User: A lone leucine stands out among the polar and charged residues of this site on a putative phage-associated repressor from Mammaliicoccus. How does a nanobody approach it?

The target, possibly a single domain: MVSENKLSEQISLLRTKNGWTQQKLADELQVSKQSISYWETGRKAPKMKKIEEMAKLFNVSVSYILDGKSNSTYNSTAETIAAHLDGELTEDELQKVLEYVDFIKHQSK

The starting nanobody: QVQLQESGGGLVQPGGSLRLSCAASGSISSFALAGWYRQPPGKQREWVATIFKSGNIAYADSVKGRFAISRDNAKNTVYLQMNDLKPEDTAVYYCNAEKGTDESWGQGTQVTVSS

Modelled complex:
């Protein structure tokens, strides 16, 4: 099923709600405009550090950026694991990592 | 370059309805997003609603439940149905769309809600 990965759409939404161009967001985060475009199309997910920067920039929780709701199923362990992954993940890959960590932590083993 | 043109604004009584249209000069099926903003008198432009290419929709809290955004890809048009209008909805309404790094805005249409 669709991952309902809201990350790309959440980035676009938060940027446009503030009346910002992709270039303005790129300047605020010190990345290229092309990086913003990749994030907003889901081709690449931002690294967790950039997601944290956006949370502060837009005055929202990390969870709101990741899944579009204030209802977070992720915890600091999942965020720490995601931050240690080498290279850039696609939006789908990041979502799968976060879901898998959540699944493992909630299994009754 | 895609051009956007709003229409459907006007004067309406509180509690009334209006439907805004945003006609695009090109295909809207390729836009990553389209949306509506408004600028109330003496205030900054504020976000109203967005429809994404995926079909997901988001609304500002102040209009949720009263306004509905939609699109018709065959007509290359985005709509904003505005119901239960209130004096605070008085503003110039702007259509916006994005494709990749390209952004387009319409010229705006005036909506006035007054008894």
């Amino acid at each position: 099923m669709v991952s309902e990965n809201k990350l790309s759409e959440q980035i676009s939404l938060l940027r446009t709600k503030n009346g910002w161009t992709q270039q303005k967001l790129a300047d605020e985060l010190q990345v290229s405009k092309q990086s913003i475009s990749y994030w907003e199309t889901g081709r690449k997910a931002p690294k967790m550090k950039k997601i944290e920067e956006m949370a502060k920039l837009f005055n929202v929780s990390v969870s709101y950026i990741l899944d579009g709701k204030s209802n977070s199923t992720y915890n600091s362990t999942a965020e720490t694991i995601a931050a240690h992954l080498d290279g850039e993940l696609t939006e789908d890959e990041l979502q799968k990592v976060l879901e898998y960590v959540d699944f493992i932590k909630h299994q009754s083993k | 370059q895609v051009q956007l043109q709003e229409s459907g604004g006007g004067l309406v009584q509180p509690g009334g309805s209006l439907r805004l249209s945003c006609a695009a000069s090109g295909s809207i099926s390729s836009f990553a997003l389209a949306g509506w903003y408004r600028q109330p008198p003496g205030k900054q432009r504020e976000w109203v609603a967005t429809i994404f290419k995926s079909g997901n929709i988001a609304y500002a809290d102040s209009v949720k439940g009263r306004f509905a955004i939609s699109r018709d890809n065959a007509k290359n048009t985005v709509y904003l149905q505005m119901n239960d209008l209130k004096p605070e909805d008085t503003a110039v309404y702007y259509c916006n769309a994005e494709k990749g790094t390209d952004e387009s805005w319409g010229q705006g249409t005036q909506v006035t809600v007054s008894s």

Expert: Every structure and outcome here comes from prediction, with no binding ever measured. Numbering is sequential along each chain, not by an antibody scheme. That leucine, Leu13, lies in a helix, against the binder's Trp47, Phe52 and Ala58. CDR2 also reaches the target's Glu9, while CDR3 meets its Arg15, Gln22 and Lys33. The best design so far serves as the reference.

User: What happens with alanine in place of Glu98 and glutamate in place of Gly100, in CDR3?

Expert: The mutant scores below the reference and has no reliable pose. Glu98 forms a salt bridge with the target's Arg15, despite lying near the like-charged Glu40, and the Gly100 backbone hydrogen-bonds to the target's Gln22. Losing the bridge or crowding the backbone could be responsible.

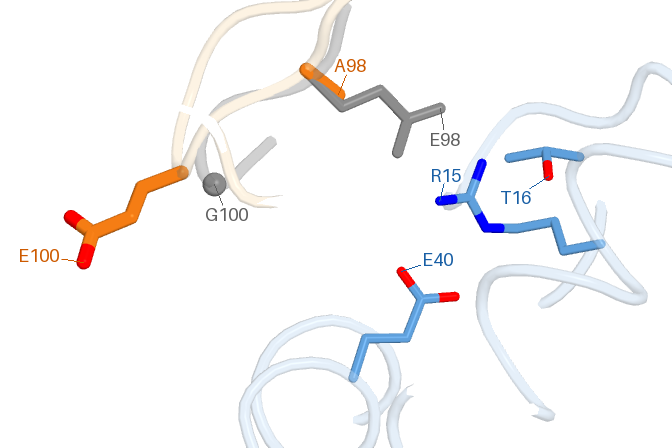
Alanine in place of Glu98 and glutamate in place of Gly100, overlaid on the reference pose near Arg15 and Glu40, with old side chains gray, new ones orange and target residues blue. These views use one predicted model apiece and draw its polar contacts as dashes; only those that persist from model to model count as bonds in the text.

User: And isoleucine in place of Thr50 with serine in place of Phe52, in CDR2?

Expert: The calculation disfavors the pair, and the binder's placement becomes uncertain. Thr50 only grazes the target's Leu13, but Phe52 rests against both Glu9 and Leu13. Serine probably cannot cover that surface, though isoleucine may contribute too.

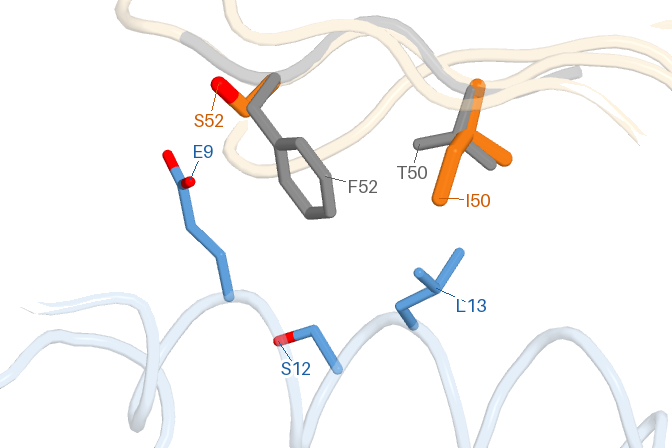
Isoleucine in place of Thr50 and serine in place of Phe52, overlaid on the reference pose by Glu9 and Leu13.

User: What about tryptophan in place of Leu33, in CDR1, with lysine in place of Phe52?

Expert: Predicted affinity is lower, with no trustworthy pose. Leu33 brushes the target's Ser12 and Thr16, where tryptophan may not fit. Lysine could in principle pair with Glu9, but it offers Leu13 no flat ring.

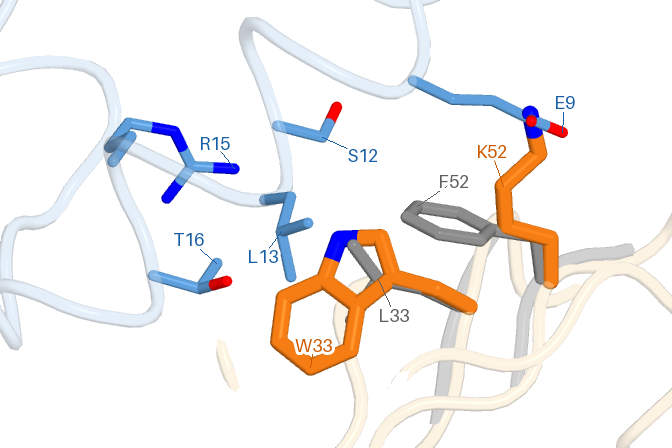
Tryptophan in place of Leu33 and lysine in place of Phe52, overlaid on the reference pose by Glu9, Ser12, Leu13 and Thr16.

User: Does leucine in place of Ile57, in CDR2, matter?

Expert: It scores level with the reference, which is retained. Neither of these similar side chains keeps contact with the target.

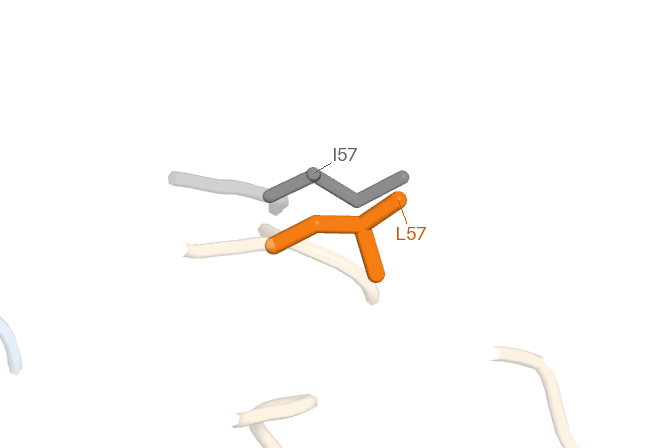
Leucine in place of Ile57, with no target residue close enough to draw.

User: How about arginine in place of Ser54 and valine in place of Asn56, in the same loop?

Expert: This is computed to be unfavorable, and no clear binding mode emerges. Both original residues hydrogen-bond to the target's Glu9, and Asn56 also leans on it. Valine's side chain cannot make that bond, and arginine may be too long despite its complementary charge.

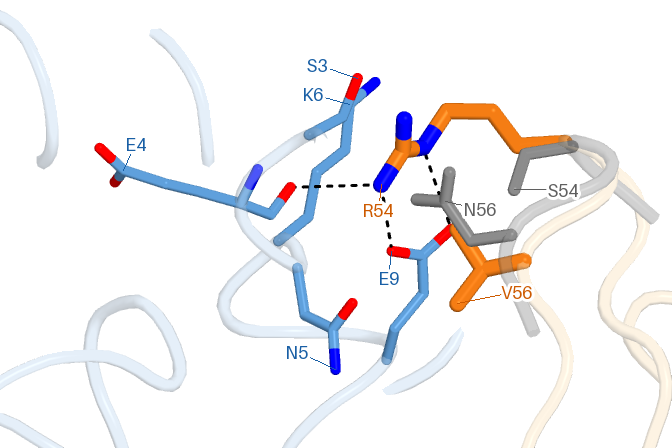
Arginine in place of Ser54 and valine in place of Asn56, near Asn5, Lys6 and Glu9.

User: What of methionine in place of Ala34, in CDR1, with tryptophan in place of Phe52?

Expert: The mutant scores far above the reference and replaces it, so both edits carry forward. Tryptophan keeps the packing on the target's Glu9 and Leu13 and adds a hydrogen bond to Ser12, plausibly through the ring NH that phenylalanine lacks. Position 34 has no lasting target contact before or after, but methionine could act within the fold, so credit remains shared.

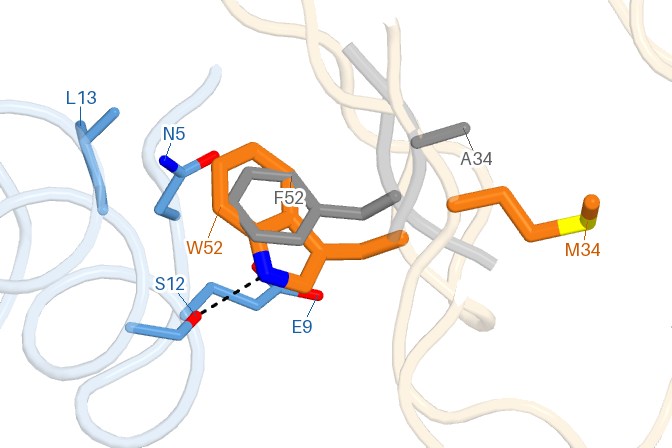
Methionine in place of Ala34 and tryptophan in place of Phe52, with Glu9, Ser12 and Leu13.

User: And leucine in place of Trp52 with lysine in place of Thr101, in CDR3?

Expert: Predicted affinity is far lower, and the pose is unresolved. Leucine lacks both the broad ring and the donor for the target's Ser12. Thr101 lies against the target's Lys33 and Gln34, its backbone hydrogen-bonding to Lys33, so a lysine there might be repelled.

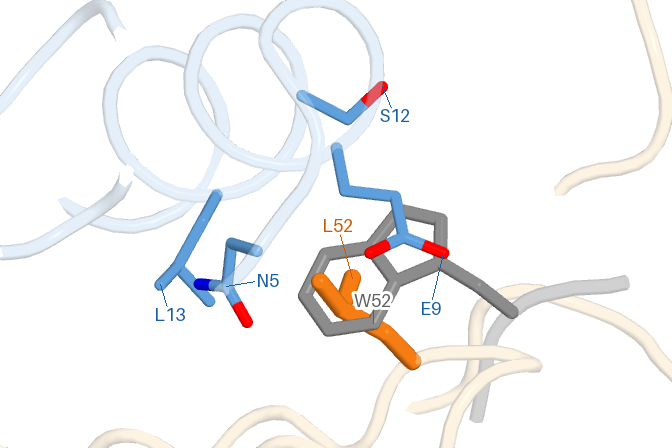
Leucine in place of Trp52, beside Glu9, Ser12 and Leu13.

User: What do histidine in place of Asn56 and lysine in place of Ala58 do?

Expert: The calculation favors this mutant, which becomes the reference. Histidine preserves asparagine's hydrogen bond and packing with the target's Glu9, adds both with Ser3, and touches Asn5. Where alanine only skims Leu13, lysine lies along Leu13 and Asn5 and forms a salt bridge with Glu4. Trp52 now meets Asn5 as well. Together the edits seem to extend the interface onto the target's N-terminal loop.

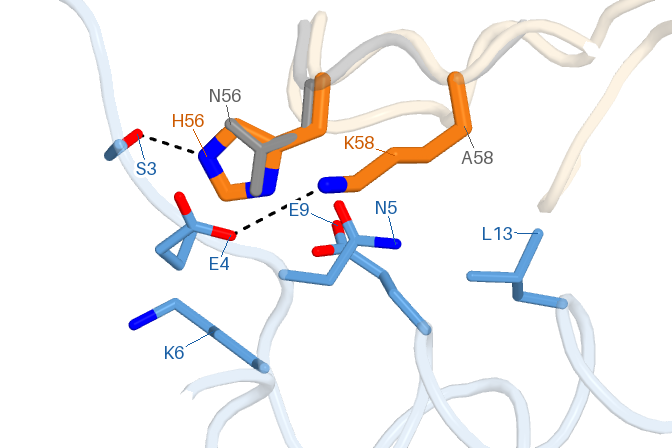
Histidine in place of Asn56 and lysine in place of Ala58, with Ser3, Glu4, Asn5, Glu9 and Leu13.

User: What about alanine in place of Thr50?

Expert: Predicted affinity is essentially unchanged, so threonine stays. Its faint contact with the target's Thr16 disappears, as does the packing of Trp52 on Asn5, suggesting that neither contributes much.

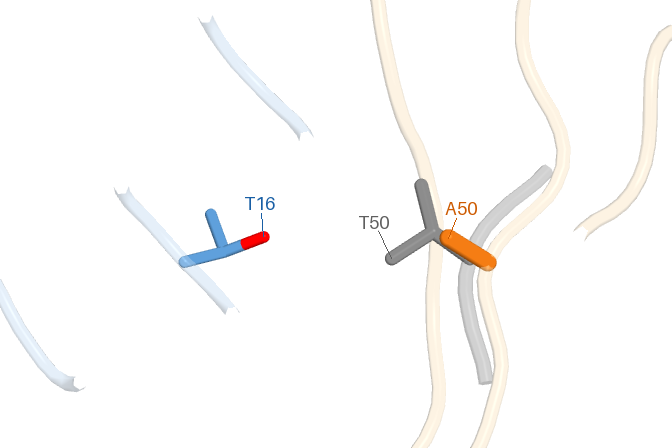
Alanine in place of Thr50, near Thr16.

User: And serine in place of Trp52 with threonine in place of Gly100?

Expert: The pair is strongly disfavored by the calculation, which finds no dependable pose. Serine is too small to span the target's Asn5, Glu9 and Leu13 as tryptophan does. The Gly100 backbone bonds to the target's Gln22 and Ser37, and a branched side chain might distort that arrangement.

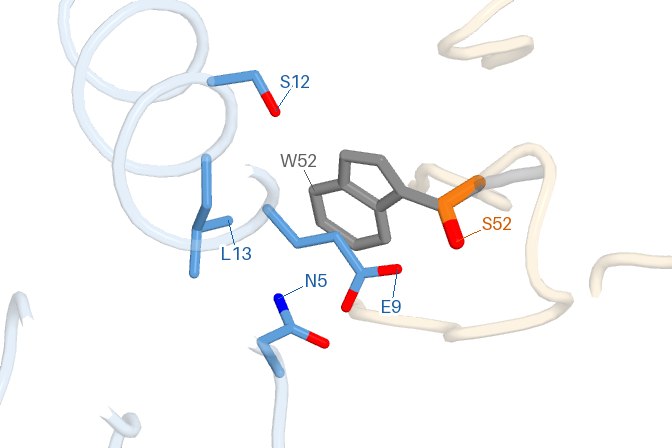
Serine in place of Trp52, overlaid on the reference pose by Asn5, Glu9, Ser12 and Leu13.

User: How does valine in place of Leu33 fare with glycine in place of Thr50?

Expert: It scores far below the reference, without a convincing pose. Leu33 only grazes the target's Ser12, and Thr50 its Thr16, so the contacts do not explain this. Shrinking both might loosen the nanobody's own structure.

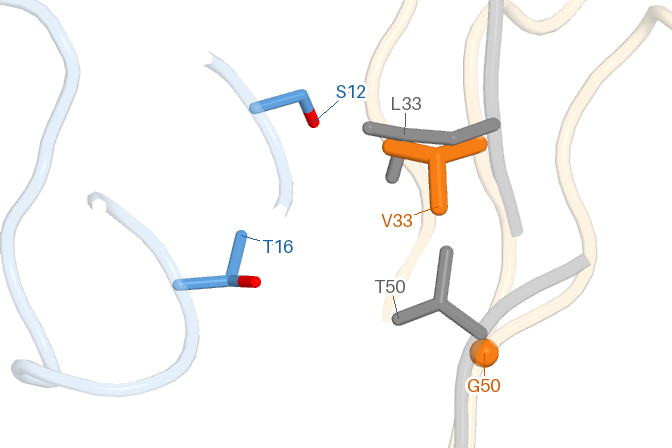
Valine in place of Leu33 and glycine in place of Thr50, near Ser12 and Thr16.

User: What happens with histidine in place of Ala32, in CDR1?

Expert: The edit is computed to be favorable and joins the reference. Alanine hardly reaches the target's Thr41, whereas histidine settles against both Glu40 and Thr41. This single edit earns the credit, probably because a polar ring fills space beside a polar helix surface.

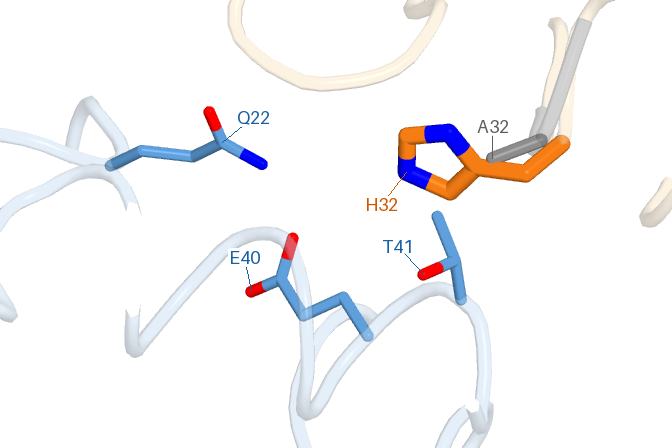
Histidine in place of Ala32, with Gln22, Glu40 and Thr41.

User: What about histidine in place of Trp52 and leucine in place of His56?

Expert: The mutant scores far below the reference, and its position on the target is uncertain. Histidine's smaller ring may not cover Leu13 while reaching Ser12. Leucine cannot replace the hydrogen bond from His56 to the target's Glu9. Either loss could matter.

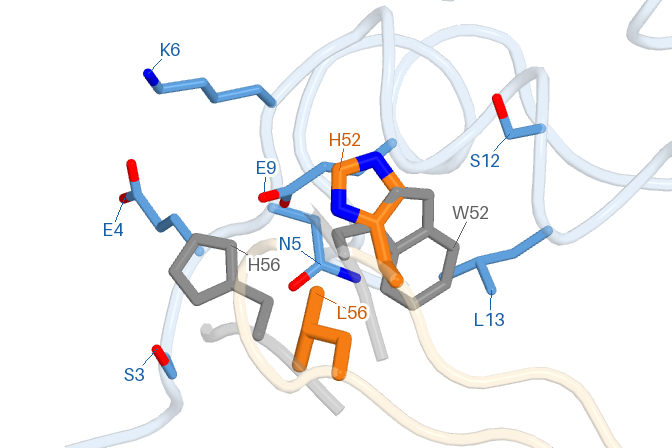
Histidine in place of Trp52 and leucine in place of His56, with Asn5, Glu9, Ser12 and Leu13.

User: And leucine in place of Ile57, on the current reference?

Expert: The calculation is again indifferent, and isoleucine remains. Although its neighbors both engage the target, position 57 makes no steady contact with either side chain.

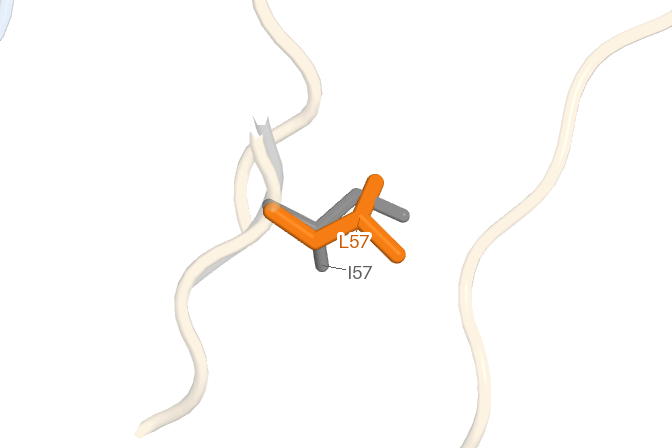
Leucine in place of Ile57, with no target residue within drawing range.

User: What about leucine in place of Phe31, in CDR1?

Expert: It scores about the same, leaving the reference unchanged. Neither residue holds a target contact. The binder's Thr101 stops packing on the target's Gln34, at no evident cost.

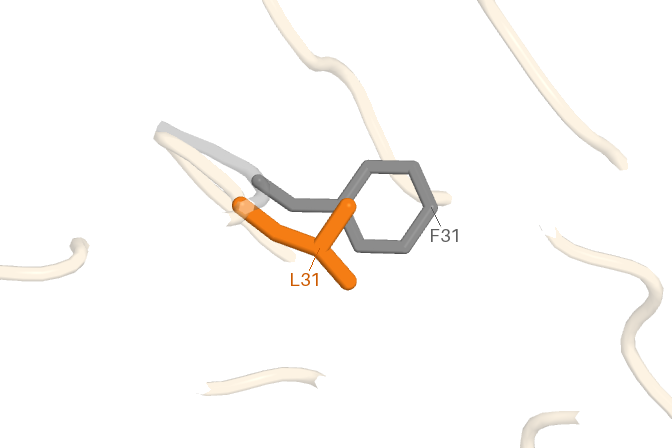
Leucine in place of Phe31, with no target residue near enough to show.

User: And lysine in place of His32 with phenylalanine in place of Trp52?

Expert: Predicted affinity is much lower, so neither edit is kept. Lysine trades histidine's packing on the target's Glu40 and Thr41 for a salt bridge with Glu40, but approaches the positive Arg15. Phenylalanine retains Glu9 and Leu13 while losing Asn5 and the Ser12 bond. The binder's Tyr37 gains a hydrogen bond to the target's Thr16 backbone, yet Gly100 loses its bonds to Gln22 and Ser37, and Thr101 slips off Gln34. These losses appear to outweigh the gains.

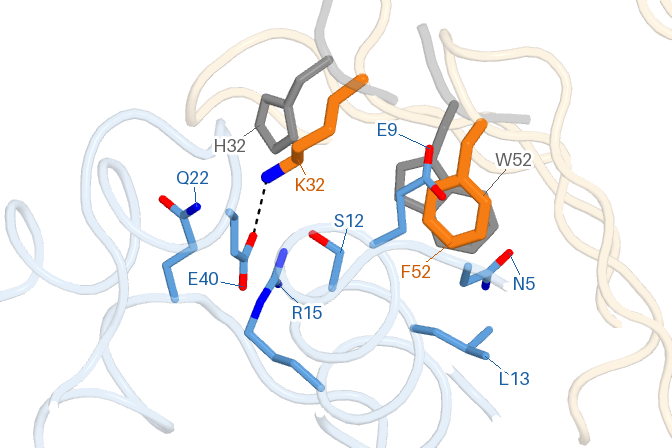
Lysine in place of His32 and phenylalanine in place of Trp52, with Ser12, Leu13, Arg15 and Glu40.

User: Which design comes out best?

Expert: The one carrying His32, Met34, Trp52, His56 and Lys58. It scores far above the start, with a confidently modelled interface.

Its sequence: QVQLQESGGGLVQPGGSLRLSCAASGSISSFHLMGWYRQPPGKQREWVATIWKSGHIKYADSVKGRFAISRDNAKNTVYLQMNDLKPEDTAVYYCNAEKGTDESWGQGTQVTVSS

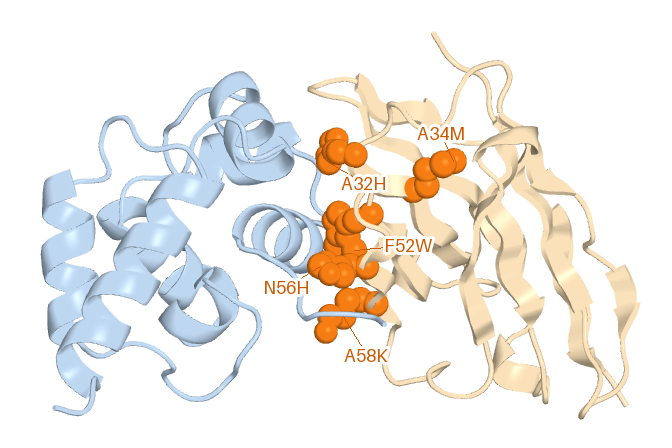
The whole final complex, with the target pale blue, the binder pale orange and side chains that differ from the start as orange spheres.

User: What does this target want from a binder?

Expert: The predictions favor broad aromatic cover over the target's Leu13, from Trp47 and Trp52, with the latter also bonding to Ser12. Around it, they favor hydrogen-bonding side chains at binder positions 54 and 56 for Glu9, a long positive one at 58 for Glu4, and histidine at 32 against Glu40 and Thr41. In CDR3, they support keeping Glu98 opposite Arg15, along with Gly100 and Thr101, whose backbones bond to the target.

Binder positions 31 and 57 tolerate leucine, and 50 tolerates alanine. The predictions discourage anything smaller than tryptophan at 52, aliphatic residues at 56, lysine at 32 near the target's Arg15, and shrinking 33 and 50 together, although all of these warnings rest on paired edits.